The target is a Nudix hydrolase domain-containing protein from Bacillales, possibly a single domain of it: MKKHRIRPTALILRDRHVLLIEYEENGEQHYNLPGGGLKKGETLIEGLVRELREEANVQAEVGPIAFIYEFHPLHQSGDYSPDERPSLHIVFACTLPEEQVPELPLNPDPMQVGVRWVPLHELGSLVLYPNIADYILKFADNPTVLPLIEDKYLQSYERRS

The starting binder is a nanobody, numbered sequentially along its chain: QVQLVESGGGLVQAGGSLRLSCAASGITIQFASMAWYRQDPGKQRALVARISFNGSTKYDDSVKGRFTISRDNAKNTVHLQMNSLKPEDTAVYYCNADLVFAGRDYWGQGTQVTVSS

Modelled complex:
Amino acid sequence: MKKHRIRPTALILRDRHVLLIEYEENGEQHYNLPGGGLKKGETLIEGLVRELREEANVQAEVGPIAFIYEFHPLHQSGDYSPDERPSLHIVFACTLPEEQVPELPLNPDPMQVGVRWVPLHELGSLVLYPNIADYILKFADNPTVLPLIEDKYLQSYERRS
Amino acid sequence: QVQLVESGGGLVQAGGSLRLSCAASGITIQFASMAWYRQDPGKQRALVARISFNGSTKYDDSVKGRFTISRDNAKNTVHLQMNSLKPEDTAVYYCNADLVFAGRDYWGQGTQVTVSS
């Protein structure tokens, strides 16, 4: 099994909305927080800044770590292959200056169809990977560092129906 | 329920000192920008002092060198030490908590400071 991939990630909140990246695959929509894999030679902040430009065409002010999420394929709540690479998502709280307007970039990643401000009260009706809507709400209500989030304790989306 | 409760105001002679306190409940102030504002009758609230979550401070020019803002995240409080008070410092003082990373803020109900000549 390979070592964990490091994924700098942004939590950006404004007016009871969170900034999410929208994907569509085979007619099914899902959402992620902005972020992605750290490249060789990058610091966490350099990787986060690059991902925000690549996915949302913005430059954010990076703040403290809000939480860390761990995916481990042998200790998961879902049905990912045991051969999936484990990952650590290091989630930074960020702010956007008002002049920074999120938008779909000219060359988006495959399957990316949008960049959206999503109302917090609608998070429970979306497919968000990882399924961390409750933790986003906890931070939005009382910003502080949250405990480590492990995938094996998250609810799968099959329980939503 | 989020509350900010100011205390430490009152009547003091010119040249004296007061220490204002603001106790927060329902939130932790760790990631908040905390501030003291003043309000004169019929006017908008004006910034007196701010301390960001990382400890950086900003003061209105009229209070520099006389007032000191500080925070105690463990006790969830913020303070304004007011030295060398002048009659012009007479106002209602409000605590503000700006939860910058949540995009919302809160206000206290205010405490009166009166400086007699």

Every structure and every change in binding described here is computed, and none has been measured.

A quick check on the binder edit Ala102→Trp: is the prediction a gain, a loss or a wash? A large loss. In the starting design, our baseline, Ala102 sits in CDR3 and rests against Pro143 in a target loop. With tryptophan there, the binder cannot be placed reliably on the target. The likely reading is that this spot has too little room for a bulky double ring.

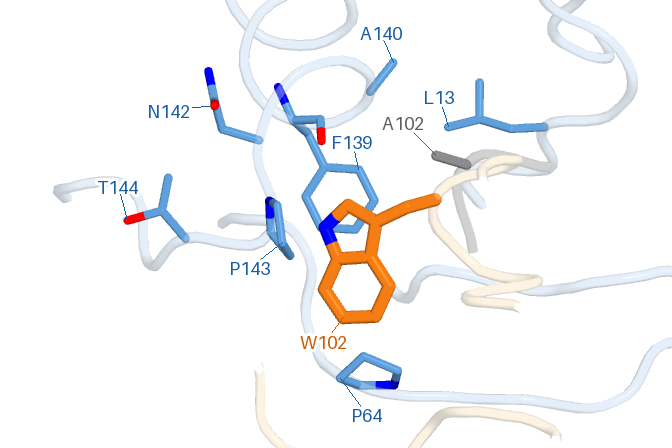
Ala102→Trp near the target's Phe139, Ala140 and Pro143, with the old side chain in gray, the new one in orange and target residues in blue. In every panel, a dashed line is a polar contact in that particular model; only those that persist from model to model count as bonds in the text.

Does Phe31→Ala leave the binder's predicted affinity intact? No, it drops sharply. Phe31, in CDR1, lies against the target's Pro64, Phe139, Pro143, Thr144 and Val145, bridging parts of the chain that are far apart in sequence. Alanine offers only a methyl group to this largely nonpolar patch, and no dependable binding arrangement emerges. We can infer that the ring is an anchor.

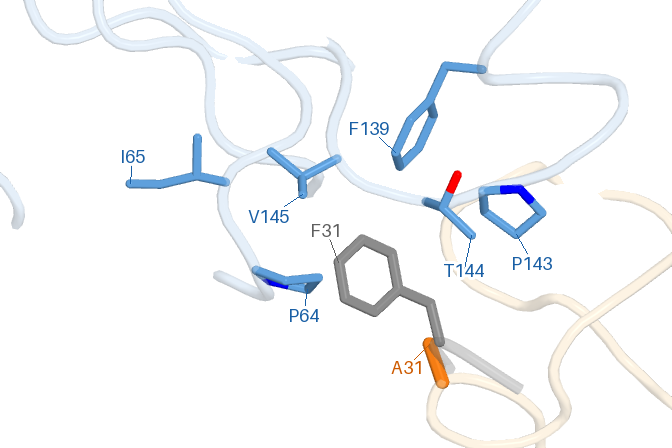
Phe31→Ala with the target's Pro64, Phe139, Pro143, Thr144 and Val145.

Is the Thr28→Val variant predicted to bind worse than the baseline? No, they are comparable. Thr28 in CDR1 leans on the target's Thr144, whereas valine only grazes Thr144 and Pro143. The two side chains have nearly the same shape, with a methyl replacing a hydroxyl, so that hydroxyl seems to contribute little. The baseline keeps threonine.

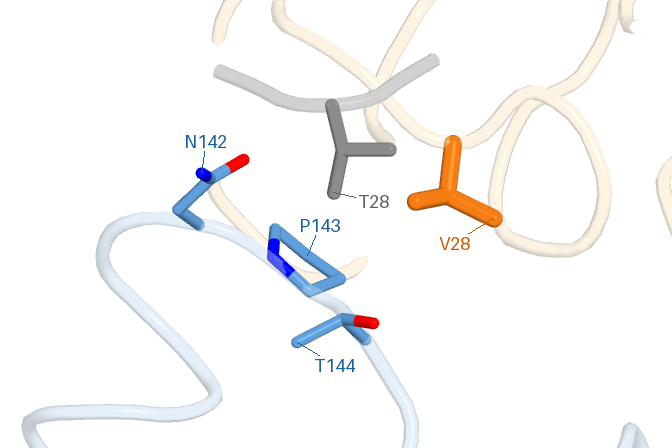
Thr28→Val beside the target's Asn142, Pro143 and Thr144.

Can Ala102→Ser be regarded as beneficial for modelled engagement of the target? No, it is inconsequential. Serine meets the target's Pro143 just as alanine does. It appears small enough to fit, but its hydroxyl finds no new partner, and the edit is not kept.

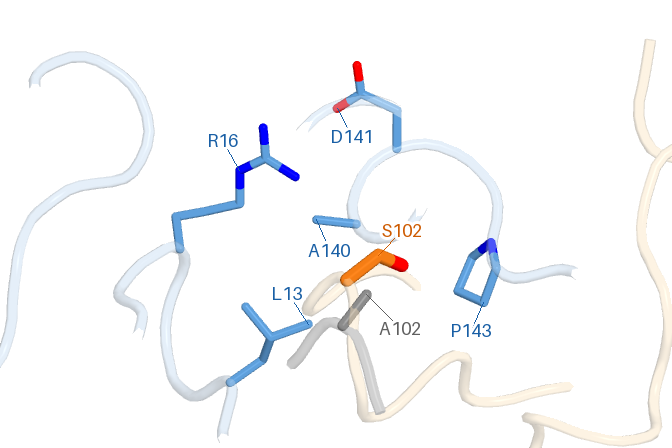
Ala102→Ser with the target's Ala140, Asp141 and Pro143.

Could Phe101→Arg/Arg104→Lys cost the binder some of its predicted grip? Yes, the grip loosens greatly. Both edits are in CDR3. Phe101 covers the target's strand residues Ala93, Cys94 and Thr95 and reaches Phe139, while Arg104 sits near the like-charged Arg16 of the target. The variant has no trustworthy placement. Putting a charge where a ring was sheltered is a plausible cause, and lysine does not remove the positive charge near Arg16, but this trial cannot separate the two edits.

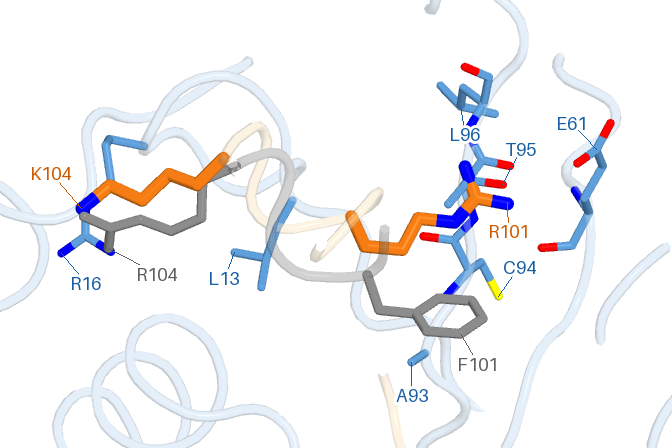
Phe101→Arg/Arg104→Lys, laid onto the earlier design's pose, with the target's Arg16, Ala93, Cys94 and Thr95.

What about Ala102→Val: a predicted gain, loss or wash? A gain. Valine keeps the contact with the target's Pro143 and extends to Phe139 and Ala140 in the neighbouring helix. Elsewhere, the backbone of the binder's Gly26 gains a hydrogen bond to the target's Asn142, and Arg104 gains one to the backbone of Ala140, although Phe101 leaves Phe139. A compact, branched hydrocarbon seems to fill space that alanine and serine leave empty, without the bulk of tryptophan. Val102 joins the baseline.

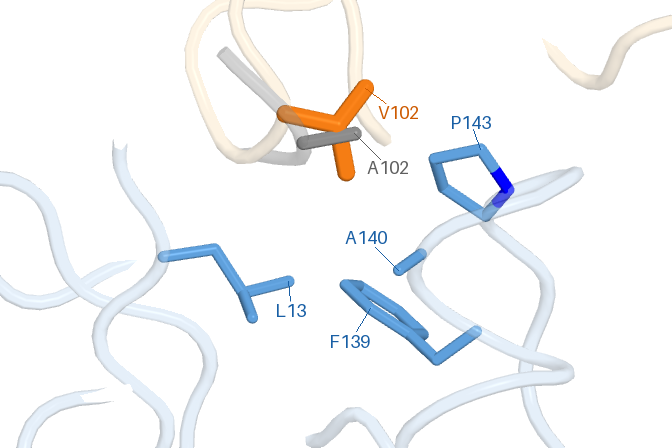
Ala102→Val with the target's Leu13, Phe139, Ala140 and Pro143.

Does the computed affinity survive Phe53→Pro? No, it falls a long way. In the baseline, this CDR2 ring lies along the target's strand at Glu61, Gly63 and Pro64. Proline makes no lasting contact, and the binder also loses the contacts of Phe31 with Ala93 and of Val100 with Thr95. Glycine has no side chain, so the strand offers a flat surface that suits a ring. Proline removes that ring and restricts the loop's backbone, and either effect could matter.

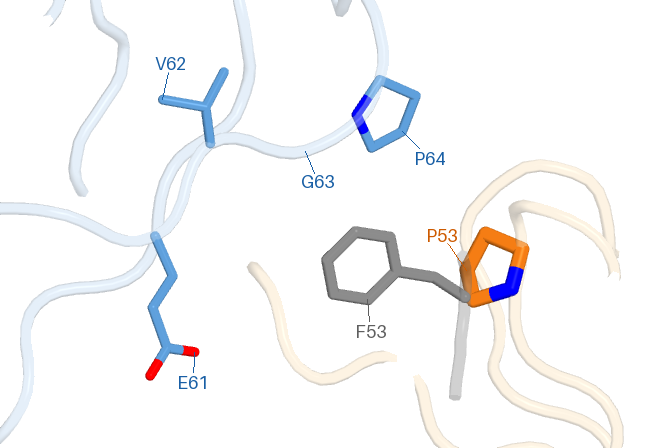
Phe53→Pro with the target's Glu61, Val62, Gly63 and Pro64.

Is the Phe31→Ile/Asn54→Asp variant expected to bind worse than the baseline? Yes, far worse. By now Phe31 also reaches the target's Ile65, Ala66 and Ala93, while Asn54 in CDR2 just brushes Glu61. The variant does not settle convincingly on the target. Isoleucine is hydrophobic but lacks the ring's broad face, and aspartate may bring a negative charge close to that of Glu61. Either or both could be responsible.

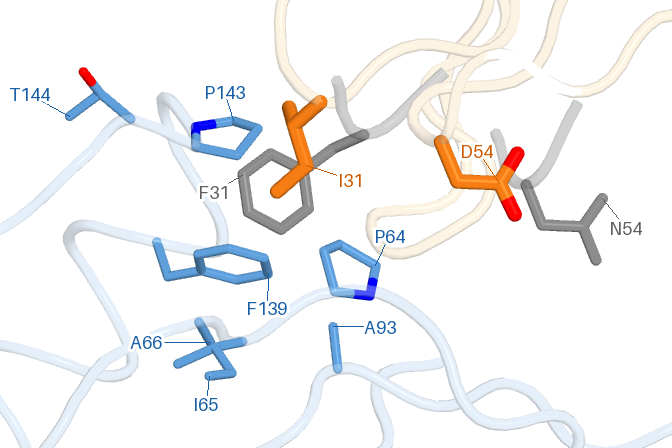
Phe31→Ile/Asn54→Asp with the target's Pro64, Ile65, Ala66, Ala93, Phe139 and Pro143.

Can Ile27→Leu/Phe31→Ser be counted as a help to predicted binding? No, the pair is strongly detrimental. Ile27 in CDR1 has only a glancing contact with the target's Asn142, whereas serine puts a small polar group in place of the extensively engaged Phe31. Again the binder's position is left uncertain. The earlier alanine result makes the missing ring the main suspect, though Leu27 is not tested alone.

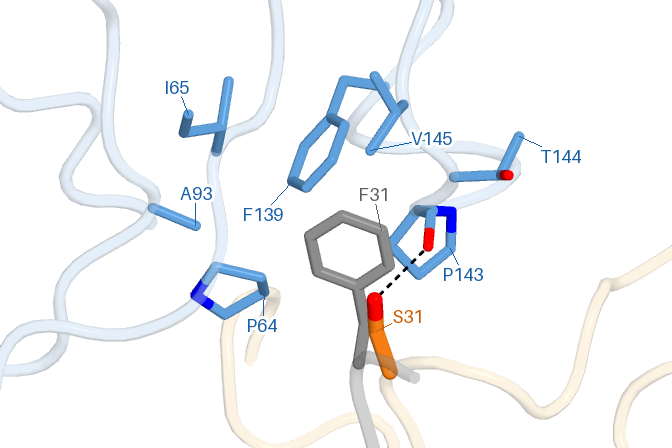
Phe31→Ser with the target's Pro64, Ile65, Ala93, Phe139, Pro143 and Val145.

Could Leu99→Phe weaken the modelled grip on the target? Yes, the grip loosens. At this CDR3 position, both side chains press on the target's Pro143, so the larger one gains no new partner. CDR1 rearranges: Ile27 settles against Asn142 and Pro143, and the backbone hydrogen bond to Asn142 passes from Gly26 to Thr28. Meanwhile Thr28 loses its contact with the target's Thr144, and Phe31 its contact with Ile65. The rigid ring may be nudging the binder into a poorer fit, and the baseline keeps leucine.

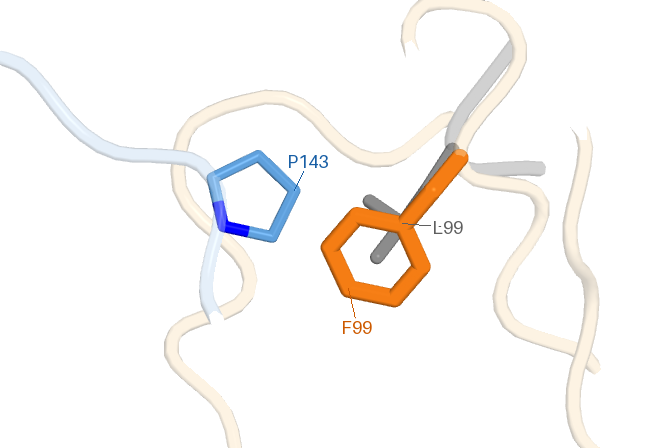
Leu99→Phe beside the target's Pro143.

Now Gln30→Val: is it a computed gain, loss or wash? A wash. Gln30 in CDR1 lightly touches the target's Pro64 and Val145, and valine sits more firmly on Pro64. However, Thr28 comes away from the target's Thr144, and Phe31 from Ala93 and Val145. The local improvement appears to be offset by these losses, so glutamine stays.

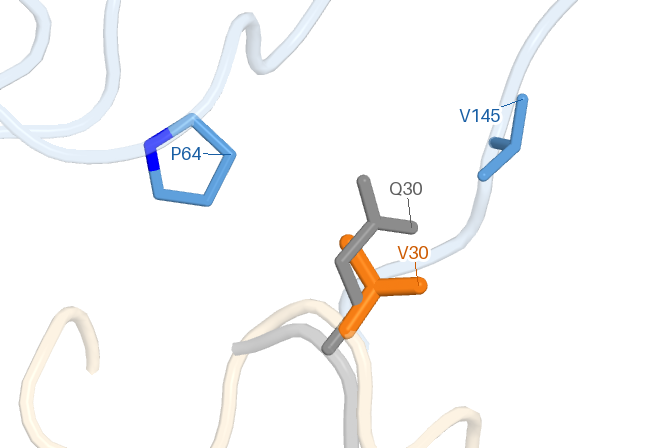
Gln30→Val with the target's Pro64 and Val145.

Does Phe101→Trp preserve the binder's predicted affinity? No, it drops steeply. Tryptophan keeps the baseline ring's contacts with the target's Gly63, Pro64, Ala93, Cys94 and Thr95, and even adds Val62. But Phe31 loses Ile65 and Ala66, and the hydrogen bond from Gly26 to Asn142 disappears. The two binder rings share the surface around Pro64 and Ala93, so enlarging one may unseat the other. A side chain can touch more of the target while the interface as a whole suffers.

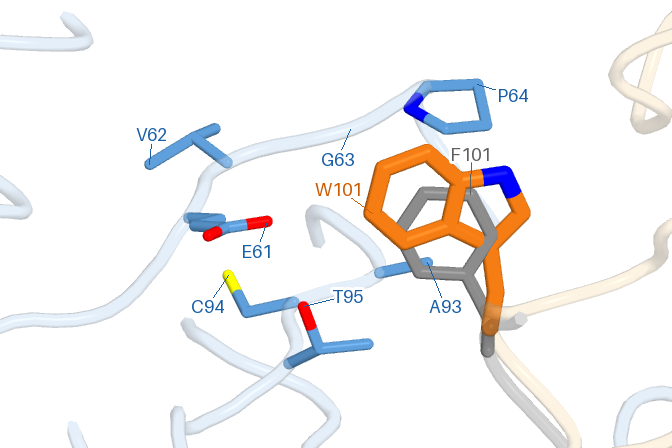
Phe101→Trp with the target's Val62, Gly63, Pro64, Ala93, Cys94 and Thr95.

Is the Asn54→Thr variant a poorer binder than the baseline in the prediction? Yes, it is worse. Asparagine's faint contact with the target's Glu61 is gone, and threonine makes no consistent replacement. In CDR1, Gln30 gains a hydrogen bond to the target's Thr144, and Thr28 takes over Gly26's backbone bond to Asn142, while the contacts of Thr28 with Thr144 and Phe31 with Ile65 lapse. These mixed changes do not clearly explain the result. Asparagine often supports tight turns, so its role may lie in shaping CDR2.

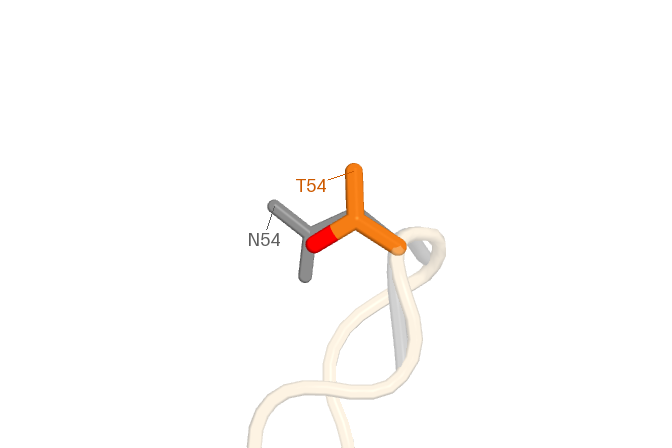
Asn54→Thr, with the old binder laid onto the new pose and no target residue close enough to be drawn.

Can Val102→Thr be regarded as beneficial for computed engagement? No, it is highly detrimental. Threonine still meets the target's Ala140 and Pro143, but not Phe139. The binder's Leu99 also loses Pro143, Phe101 loses Gly63, and Gly26 loses its bond to Asn142, although Phe53 picks up Thr95. Serine was tolerated in place of alanine, so a hydroxyl is not forbidden here. More likely, valine's advantage depends on both branches being nonpolar. Notice that exchanging these same two residues at position 28 made little difference: the surroundings decide what a methyl group is worth.

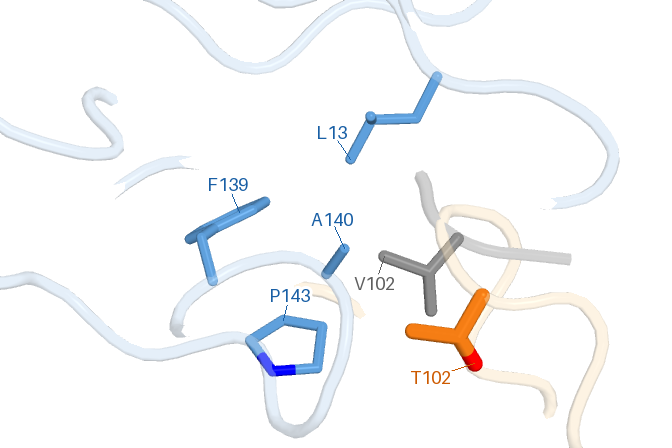
Val102→Thr with the target's Leu13, Phe139, Ala140 and Pro143.

Could Gln30→Glu/Phe31→Leu cost some of the expected grip? Yes, it slackens. Where glutamine made only light contact, Glu30 forms hydrogen bonds to the target's Thr144 and the backbone of Val145. Leu31 holds on to Pro64, Phe139, Pro143, Thr144 and Val145, but misses Ile65, Ala66 and Ala93. The binder's Phe53 also leaves Glu61 and Gly63, and the backbone bond to Asn142 again moves from Gly26 to Thr28. The new hydrogen bonds seem not to repay the lost packing, though neither edit's share can be isolated.

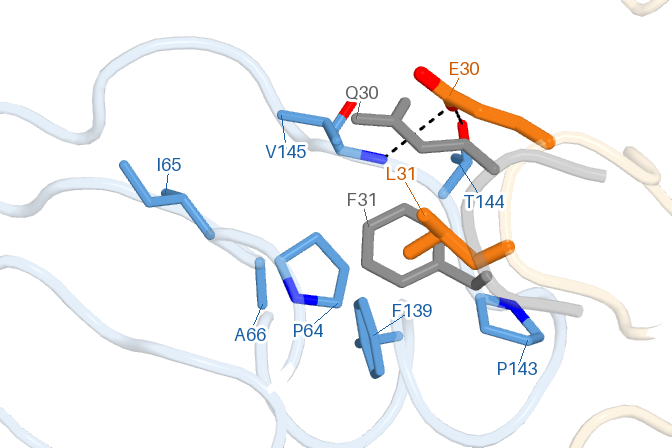
Gln30→Glu/Phe31→Leu with the target's Pro64, Ile65, Ala66, Phe139, Thr144 and Val145.

And Thr28→Asp: does the prediction show a gain, a loss or a wash? A gain. Aspartate rests against the target's Thr144, as threonine did. Elsewhere, the binder's Phe53 loses Pro64 and Val102 loses Phe139, so the contacts do not account for the improvement. A carboxylate may simply be comfortable beside a polar loop residue, where valine brought no benefit. Asp28 joins Val102 in the baseline.

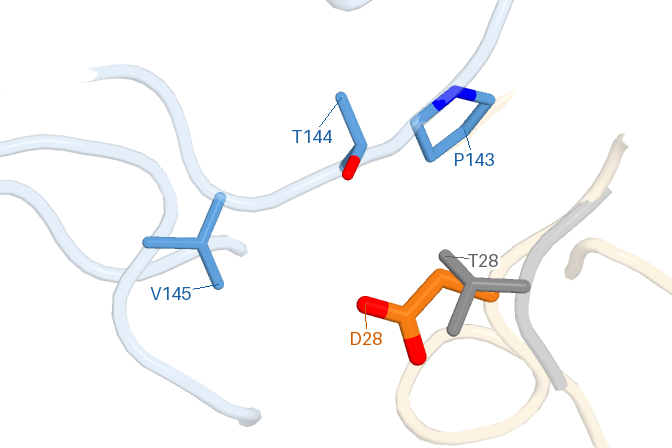
Thr28→Asp with the target's Pro143, Thr144 and Val145.

Does Gly26→Asn/Leu99→Gln leave the predicted affinity intact? It actually increases. Asn26 in CDR1 only skims the target's Asn142, giving up glycine's backbone hydrogen bond, so that bond is evidently dispensable. Gln99 stays against Pro143, as leucine did. The binder's Asp28 now forms a hydrogen bond to Thr144, while Val100 leaves Thr95. Flexible glutamine may fit beside the proline more easily than phenylalanine did, and the new bond may help, but the credit belongs to the pair. Both edits are carried forward.

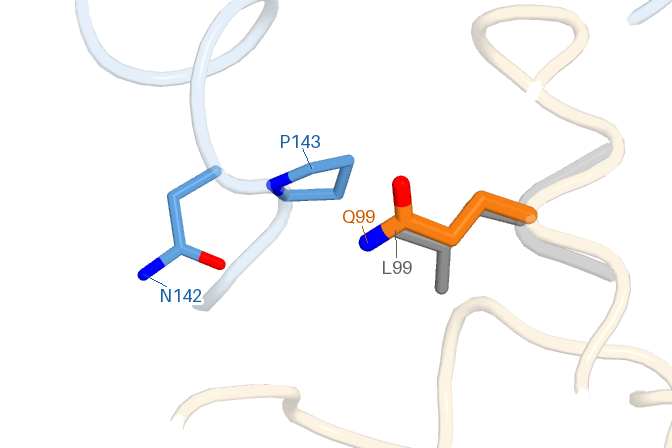
Leu99→Gln with the target's Asn142 and Pro143.

The best design overall therefore carries Gly26→Asn/Thr28→Asp/Leu99→Gln/Ala102→Val. It is predicted to bind far better than the starting nanobody, with a confidently modelled interface: QVQLVESGGGLVQAGGSLRLSCAASNIDIQFASMAWYRQDPGKQRALVARISFNGSTKYDDSVKGRFTISRDNAKNTVHLQMNSLKPEDTAVYYCNADQVFVGRDYWGQGTQVTVSS

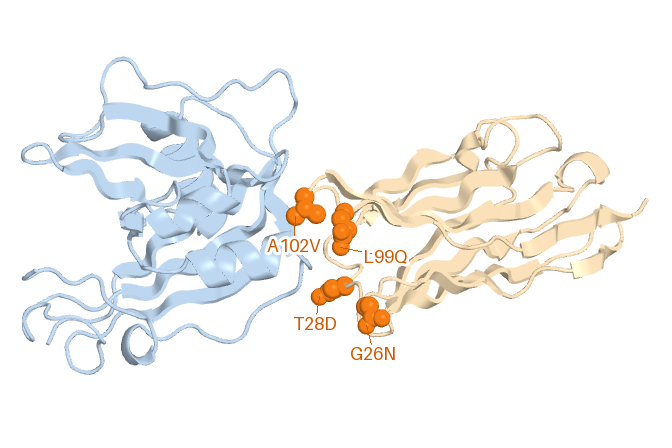
The whole final complex, with the target in pale blue, the binder in pale orange and the side chains that differ from the start as orange spheres.

So what does this target want from a binder? The predictions favor phenylalanine at three binder positions. Phe31 spans the target's Pro64 to Ala66, Ala93, Phe139 and Pro143 to Val145. Phe101 covers the strands at Gly63, Pro64 and Ala93 to Thr95, and Phe53 lies over Gly63. Beside them, position 102 does best with a compact, branched, nonpolar valine against the target's Ala140 and Pro143.

Around this core, the predictions favor polar side chains: Asp28 at the target's Thr144, Gln99 at Pro143 in combination with Asn26, and asparagine retained at 54. The binder's Arg104 forms hydrogen bonds to the backbone of Ala140 and Asp141 despite the nearby Arg16, and position 30 accepts either glutamine or valine. The predictions argue against removing any of the three rings, against extra aromatic bulk at 99, 101 or 102, and against threonine at 54 or 102.